# Editing a minibinder against a bacterial zinc-finger protein

The binder covers a largely hydrophobic surface of a bacterial transcription factor zinc-finger domain-containing protein, laying two helices across the target's helices, loops and strands.

Target: MDNINKKQCRFCGEFIEANAGLCPVCKQSTAAGAILDLRRLPNCPICKIPIYPAKINIHSVYHCEECEGTAISKEVMMKLQPMEPKKFIRSQLAREHIRPPYFEPRDKPPFLICPFCMKKMKEIKFTNMTVDICEKCGAVWFDAGKEKHINEILGSYKLKRLKDNEGRRR

Starting binder: SEEEEKRRIERIIEELLSILEEFREVYEENPGIEFIRFLYIQFIKFVIEVVREYAPGNRELIRELERVLEEVEQ

The two are predicted to dock like this:
Amino acid sequence: MDNINKKQCRFCGEFIEANAGLCPVCKQSTAAGAILDLRRLPNCPICKIPIYPAKINIHSVYHCEECEGTAISKEVMMKLQPMEPKKFIRSQLAREHIRPPYFEPRDKPPFLICPFCMKKMKEIKFTNMTVDICEKCGAVWFDAGKEKHINEILGSYKLKRLKDNEGRRR
Amino acid sequence: SEEEEKRRIERIIEELLSILEEFREVYEENPGIEFIRFLYIQFIKFVIEVVREYAPGNRELIRELERVLEEVEQ
């Protein structure tokens, strides 16, 4: 819909209702002259700094620029789709001689605090990674580099498309 | 070669089955966590699709995976 009743959020770029006082996506003020309100962003449970919107395909997630961990809400997690089997198999065959870098386990506090609801998260261990889950709101935290196991768990693409994808023709 | 690619695909499927067993163990250790059950269900479905596409003649495996899925979704 091409309509003059929409405006673009200055902070996250989402198109929203022209009369909105807050962006429904990033929760920032839409008032002229408003500055980024870091208190409205969730905080990284490790670094204690604000985490910023990022994308997995079309879905919004929150990514920490310091430790590179990622928080994903329950709603987004439930919408992620497995990679198509043919795409998955082709990607695995193409990697015959390419090995991902080894990521050592990260030291972290005895427990993490959910960036969305501020409750203690439960640590769930898989063979090669740890995932923290908020039992109250269902949010999930992934440490840096552990999103490679998302393909094995969900078959979904990783948090961001590779930057070279942004410049490629279709 | 085509035979080498077929053997690599078979190894990929074996790795998926190993990962699926790990998911089963995590699910059984955390039965009240909705997110874990969701992940397990989605991964079972994904493995079924891969096996149907790349090893369709292994009907016994497909039936077993479908049985596991039905049990978890109850």
């Amino acid at each position: 819909m091409d309509n003059i009743n929409k405006k673009q959020c200055r902070f996250c770029g989402e198109f929203i209702e022209a009369n909105a006082g807050l962006c429904p996506v990033c929760k920032q003020s839409t008032a002229a002259g408003a500055i980024l309100d870091l208190r409205r962003l969730p905080n990284c449970p490790i670094c204690k700094i604000p985490i910023y919107p990022a994308k997995i395909n079309i879905h919004s997630v929150y990514h920490c620029e310091e430790c590179e961990g990622t928080a994903i809400s329950k709603e987004v997690m439930m919408k992620l789709q497995p990679m198509e089997p043919k795409k998955f198999i082709r990607s695995q065959l193409a990697r015959e001689h390419i090995r991902p870098p080894y990521f050592e386990p990260r030291d972290k506090p005895p427990f993490l605090i959910c960036p969305f609801c501020m409750k203690k998260m439960k640590e769930i261990k898989f063979t090669n990674m740890t995932v923290d889950i908020c039992e109250k709101c269902g949010a999930v935290w992934f440490d840096a580099g552990k999103e490679k196991h998302i393909n094995e768990i969900l078959g979904s693409y990783k948090l961001k498309r590779l930057k070279d994808n942004e410049g490629r023709r279709r | 070669s085509e035979e080498e690619e077929k053997r690599r695909i078979e190894r990929i499927i074996e790795e998926l089955l190993s990962i699926l067993e790990e998911f089963r163990e995590v699910y059984e250790e955390n039965p009240g966590i909705e997110f874990i059950r969701f992940l397990y269900i989605q991964f079972i479905k994904f493995v079924i699709e891969v096996v149907r596409e790349y090893a369709p003649g292994n009907r016994e495996l497909i039936r077993e995976l479908e049985r596991v899925l039905e049990e978890v979704e109850q």

The structures and binding effects described here, however plausible, are predictions and not measurements. Each design is compared with its parent, the best binder so far. Below, residues numbered 74 and up are the target's, and lower numbers are the binder's.

## 1. p.Phe43Met/p.Tyr54Phe

On binder helix 2, Phe43 touches target Ile153, and Tyr54 rests on Pro85, Lys86 and Ile89. What these edits do, basically, is leave predicted binding about as it was. Both replacements keep those partners, suggesting that neither the ring at 43 nor the hydroxyl at 54 is essential. The parent stays.

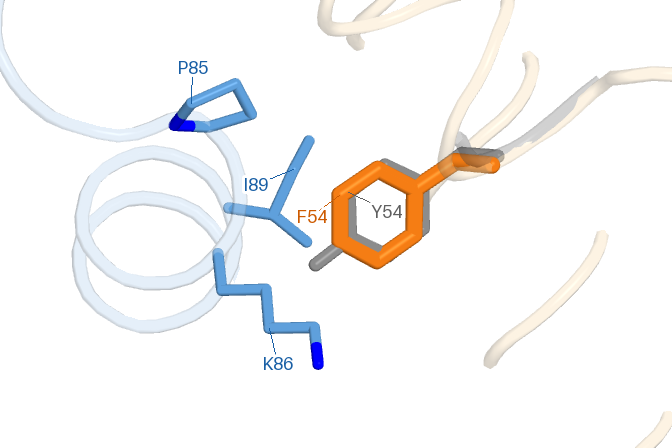
p.Tyr54Phe beside Pro85, Lys86 and Ile89, with the old side chain gray, the new one orange and target residues blue. Throughout, dashed lines are the polar contacts of just the one model drawn; the text counts only contacts that most of the models share.

## 2. p.Ile12Phe/p.Phe23Trp/p.Phe46Met/p.Val50Trp

On helix 1, Ile12 meets target Phe88, Ile89 and Gln92, and Phe23 meets Phe126. On helix 2, Phe46 covers Pro82 and Phe88, and Val50 touches Pro85. Modelled together, the edits hurt binding and are dropped. No reliable placement emerges, perhaps because three enlarged side chains crowd the interface.

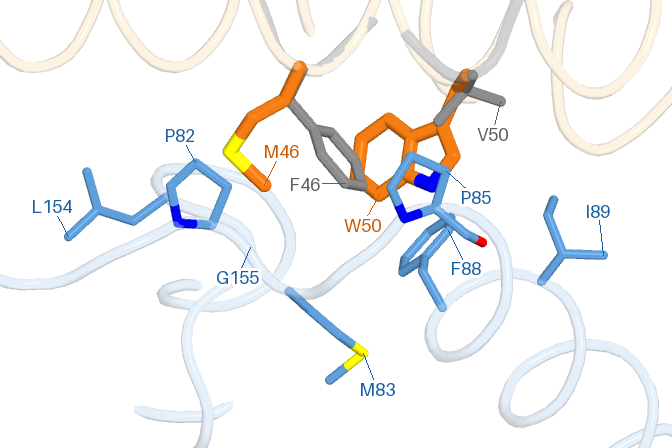
p.Phe46Met/p.Val50Trp laid onto the parent's pose, near target Pro82, Pro85 and Phe88.

## 3. p.Glu22Gly/p.Phe23Tyr/p.Val26Ala/p.Tyr54Phe

Glu22 hydrogen-bonds to target Thr127, Phe23 and Val26 flank Phe126, and Tyr54 lies against Pro85, Lys86 and Ile89. With these edits in place, the binder is expected to bind about the same. Gly22 reaches Thr127 through its backbone and the others keep their partners, so the glutamate seems dispensable. The parent stays.

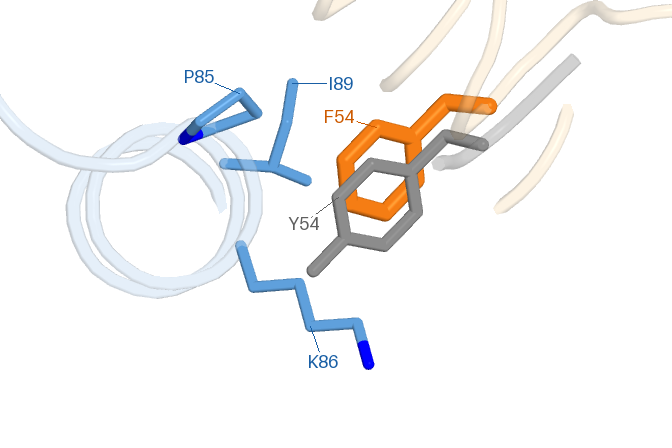
p.Tyr54Phe with target Pro85, Lys86 and Ile89.

## 4. p.Arg8Gly/p.Glu22Tyr/p.Tyr54Arg

Arg8, on helix 1, hydrogen-bonds to the target's Leu93 backbone, Glu22 bonds to Thr127, and Tyr54 covers Pro85, Lys86 and Ile89. What this set produces is weaker predicted binding, and it is dropped. The binder's position becomes uncertain. Glycine cannot reproduce arginine's reach, and Arg54 might repel Lys86.

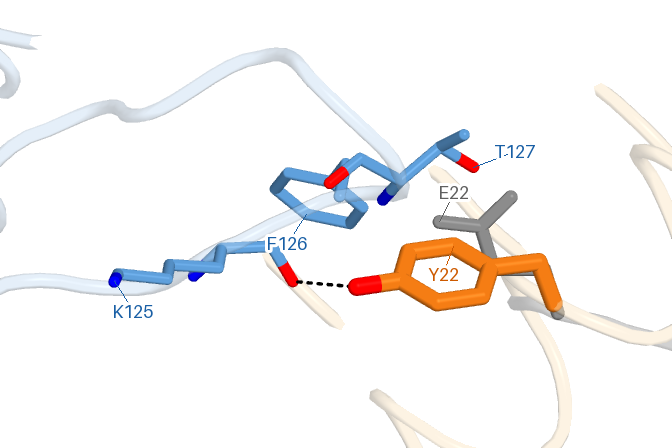
p.Glu22Tyr near target Lys125, Phe126 and Thr127.

## 5. p.Ile19Glu/p.Phe23Tyr/p.Phe43Met

Ile19, on helix 1, has no consistent partner, while Phe23 touches target Phe126 and Phe43 touches Ile153. For this variant, computed affinity improves, making it the parent. Glu19 hydrogen-bonds to His149, Tyr23 and Met43 keep their partners, and Leu39 gains Ile150. The new polar contact may help, though no design isolates it.

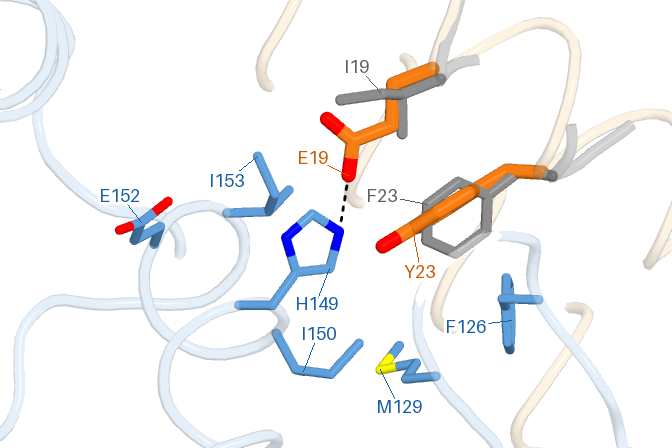
p.Phe23Tyr/p.Ile19Glu near target Phe126, His149 and Ile153.

## 6. p.Phe35Val/p.Tyr54Phe

Phe35, early in helix 2, sits against target Met77, Ile133 and Val140, and Tyr54 against Pro85, Lys86 and Ile89. What the pair does is boost predicted binding, and both edits carry forward. Val35 touches Lys74, Met77 and Gly138, while Phe54 keeps its partners. A smaller side chain at 35 may let the helix settle closer, since Leu39 now reaches Met77 too.

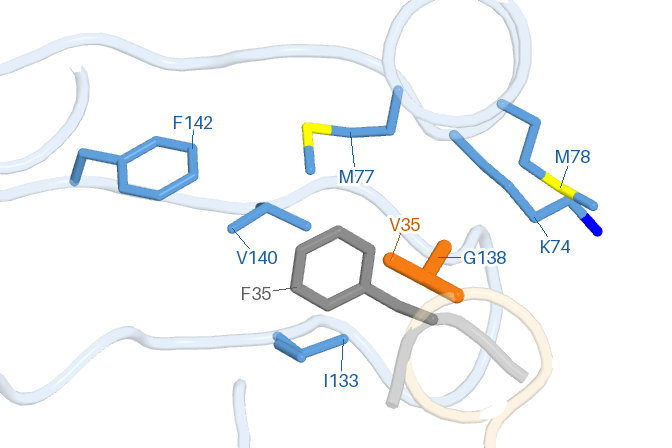
p.Phe35Val among target Lys74, Met77, Ile133, Gly138 and Val140.

## 7. p.Ile12Tyr/p.Leu16Met/p.Glu22Gln/p.Tyr23Trp

Ile12 contacts target Phe88, Ile89, Gln92 and Leu93, Leu16 touches Phe88, and Glu22 and Tyr23 share Phe126, with Glu22 also bonding to Thr127. In the model, these edits hurt binding badly and are dropped. Tyr12 loses Leu93 and Met16 has no lasting contact, whereas Gln22 keeps Thr127 and Trp23 keeps Phe126. Disrupted packing around Phe88 is a likely cause.

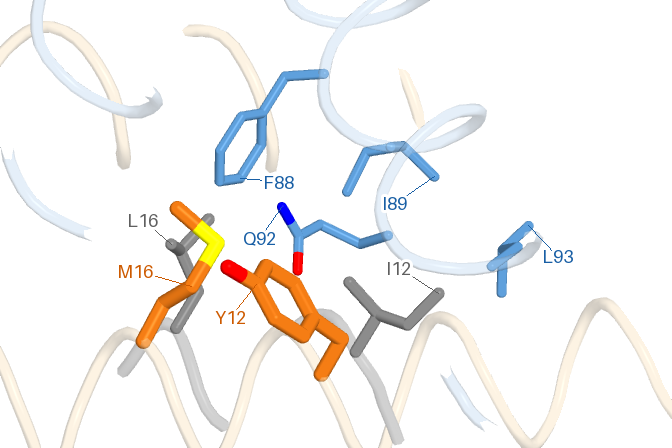
p.Ile12Tyr/p.Leu16Met beside target Phe88, Ile89, Gln92 and Leu93.

## 8. p.Ile12Leu/p.Val26Leu/p.Phe38Gln/p.Glu53Lys

Ile12 occupies the target's Phe88–Leu93 patch and Val26 touches Phe126. On helix 2, Phe38 covers Met77 and Met78, and Glu53 forms a salt bridge with Lys86. Thus edited, the binder is predicted to bind far worse, so the parent stays. Leu12 retains only Gln92, Gln38 only Met78, and the bridges to Lys86 and from Glu34 to Lys74 disappear. These losses probably outweigh Leu26's added contacts with Ile124 and Lys125.

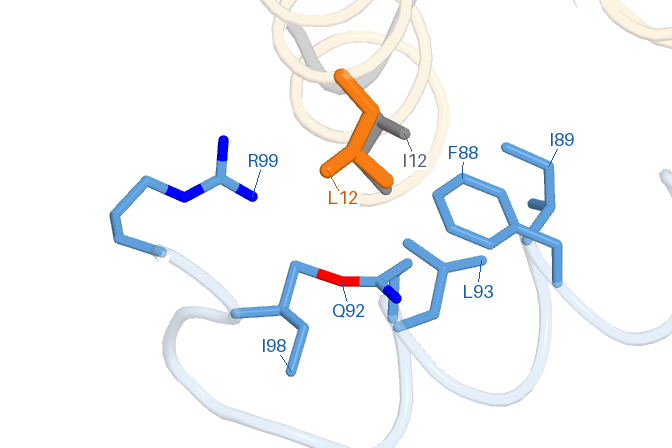
p.Ile12Leu near target Phe88, Ile89, Gln92 and Leu93.

## 9. p.Glu15Asn/p.Glu22Gly/p.Val26Ala/p.Val47Thr

Glu15 on helix 1 and Val47 on helix 2 lack stable partners, while Glu22 and Val26 touch target Phe126 and Glu22 bonds to Thr127. What these edits produce is tighter modelled binding, and all carry forward. Asn15 grazes Ile98 and Arg99, Gly22 grazes Thr127, Ala26 keeps Phe126, and Thr47 stays unengaged. The gain may be indirect: Arg8 and Ile12 now reach Ile98, and Arg8 trades a Glu96 salt bridge for a hydrogen bond to the Arg95 backbone.

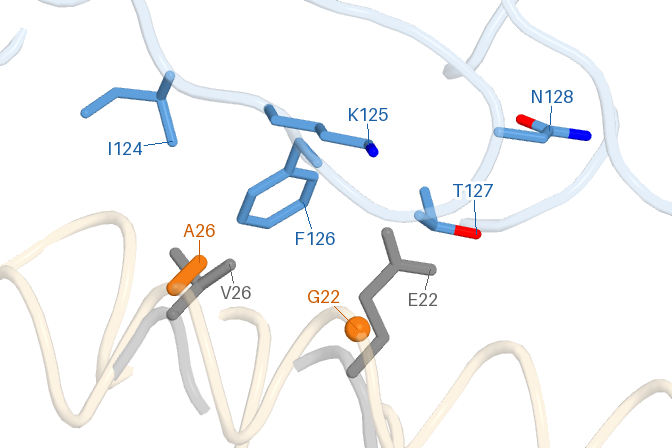
p.Val26Ala/p.Glu22Gly beside target Ile124, Phe126 and Thr127.

## 10. p.Arg11Glu/p.Tyr23Phe/p.Glu49Ala

On helix 1, Arg11 leans on target Ile98 and Tyr23 on Phe126 and Thr127, while Glu49 on helix 2 brushes Pro85. For this variant, predicted affinity holds roughly steady, and the parent stays. Glu11 lets go of Ile98, Phe23 keeps only Phe126, and Ala49 still brushes Pro85. The lost contacts appear peripheral.

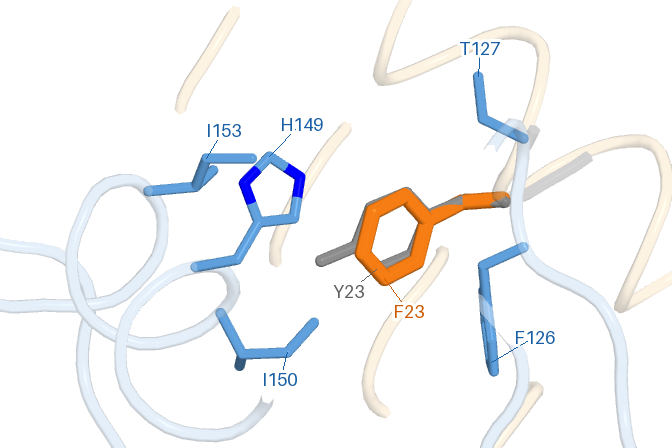
p.Tyr23Phe near target Phe126 and Thr127.

## 11. p.Phe46Gln/p.Glu53Ala/p.Phe54Leu

Phe46 covers target Pro82, Pro85 and Phe88, Glu53 pairs with Lys86, and Phe54 spans Pro85, Lys86 and Ile89. What the trio does is reduce predicted binding, so it is dropped. Gln46 hydrogen-bonds to the Met83 and Ile153 backbones, but the salt bridge goes and Leu54 holds only Ile89. The new bonds apparently cannot replace aromatic packing and charge pairing.

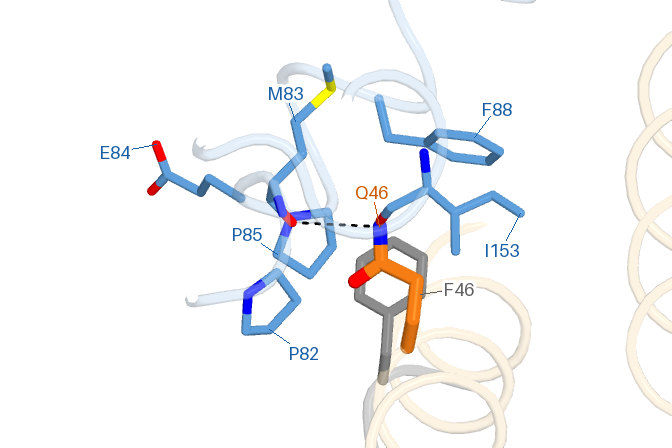
p.Phe46Gln among target Pro82, Met83, Pro85, Phe88 and Ile153.

## 12. p.Leu39His/p.Met43Phe

Leu39, on helix 2, contacts target Met77 and Phe126, and Met43 contacts Ile153. Modelling finds that the pair neither clearly helps nor hurts binding, and the parent stays. His39 loses Phe126 but hydrogen-bonds to the Met77 backbone, possibly an even trade. Phe43 keeps Ile153.

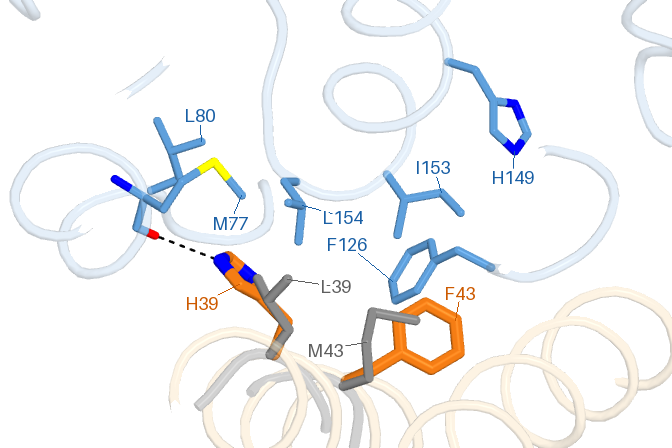
p.Leu39His/p.Met43Phe near target Met77, Phe126 and Ile153.

## 13. p.Ile9Trp/p.Ile12His/p.Ala26Leu

Ile9, on helix 1, touches target Ile89 and Leu93, Ile12 spans the Phe88–Leu93 patch and Ile98, and Ala26 meets Phe126. With these edits, the binder is expected to bind much worse, so the parent stays. Trp9 and His12 keep only Ile89, although Leu26 adds Ile124. The rings may push helix 1 away, as Glu5 and Arg8 also lose contacts.

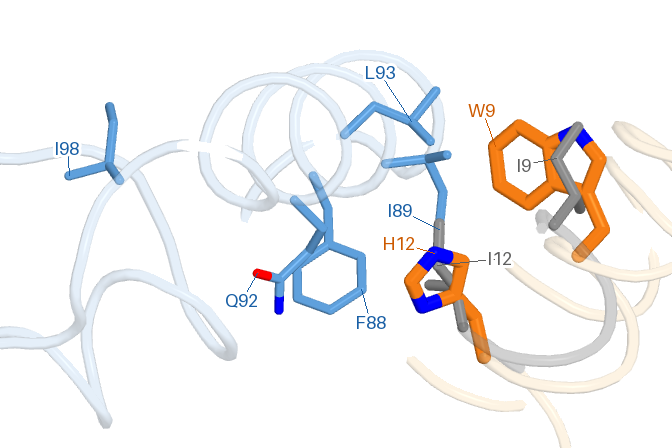
p.Ile12His/p.Ile9Trp beside target Phe88, Ile89, Leu93 and Ile98.

## 14. p.Arg8Ile/p.Arg11Met/p.Phe38Leu

Arg8 hydrogen-bonds to the target's Leu93 and Arg95 backbones, both arginines touch Ile98, and Phe38 covers Met78. What this set produces is far weaker computed binding, and it is dropped. Ile8 only touches Leu93, Met11 disengages, and Leu38 keeps Met78. Since design 10 tolerates losing Arg11, Arg8's missing hydrogen bonds are the stronger suspect.

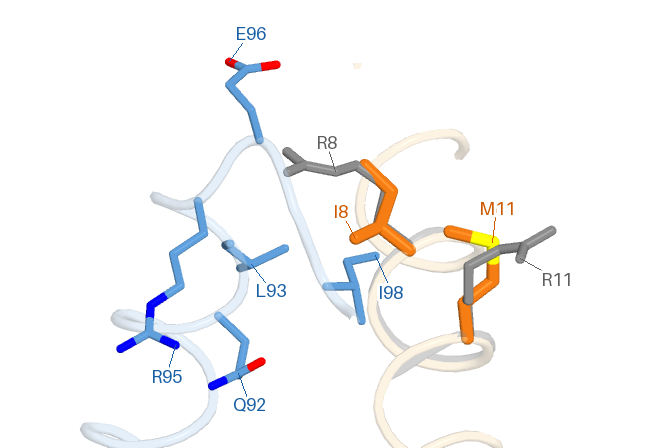
p.Arg8Ile/p.Arg11Met near target Leu93, Arg95 and Ile98.

## 15. p.Ile12Val/p.Leu39Phe

Ile12 contacts target Phe88, Ile89, Gln92, Leu93 and Ile98, while Leu39 contacts Met77 and Phe126. For this variant, predicted affinity declines, and the parent stays. Phe39 adds Leu154, but Val12 loses Leu93 and Ile98, suggesting that valine is too short.

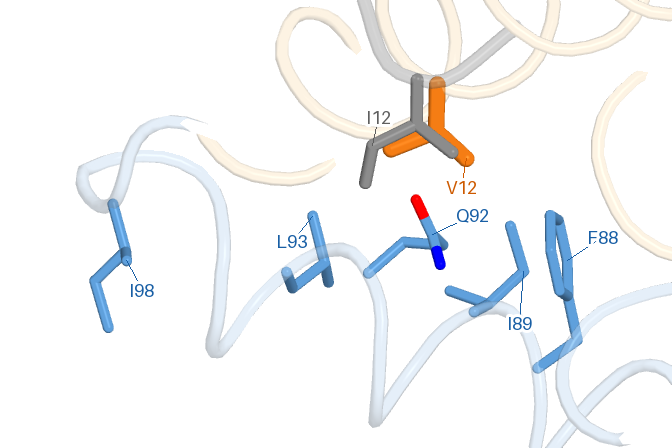
p.Ile12Val among target Phe88, Ile89, Gln92, Leu93 and Ile98.

## What this target wants

The best binder is design 9, which also carries the edits of designs 5 and 6. It has a confidently modelled interface and is predicted to bind far better than the start.

Final binder: SEEEEKRRIERIIENLLSELEGYREAYEENPGIEVIRFLYIQMIKFTIEVVREFAPGNRELIRELERVLEEVEQ

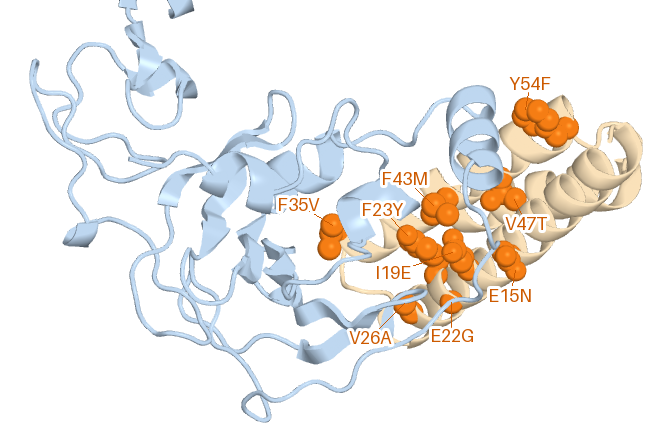
The final complex, with the target pale blue, the binder pale orange and side chains that differ from the start as orange spheres.

Because edits always come in groups, individual preferences are inferences. On helix 1, the predictions favor Arg8 bonding to the target's Leu93 and Arg95 backbones, with Ile9 and Ile12 packing against the surface around Ile89. Every design that replaces Ile12 fares worse, whether the substitute is larger, smaller or merely differently branched. Near target Phe126, they favor tyrosine or phenylalanine at 23 and accept small residues at 22 and 26. Glu19 accompanies a gain, but its His149 bond does not persist in the final model.

On helix 2, they favor compact Val35 against target Met77, Phe38 on Met78, and aromatic rings at 46 and 54 around Pro85. Glu34 and Glu53 complement target Lys74 and Lys86. Position 43 accepts methionine or phenylalanine against Ile153.

The predictions argue against bulky rings at 9 and 12, removing Arg8, and giving up the aromatic packing and acidic partner around target Pro85 and Lys86.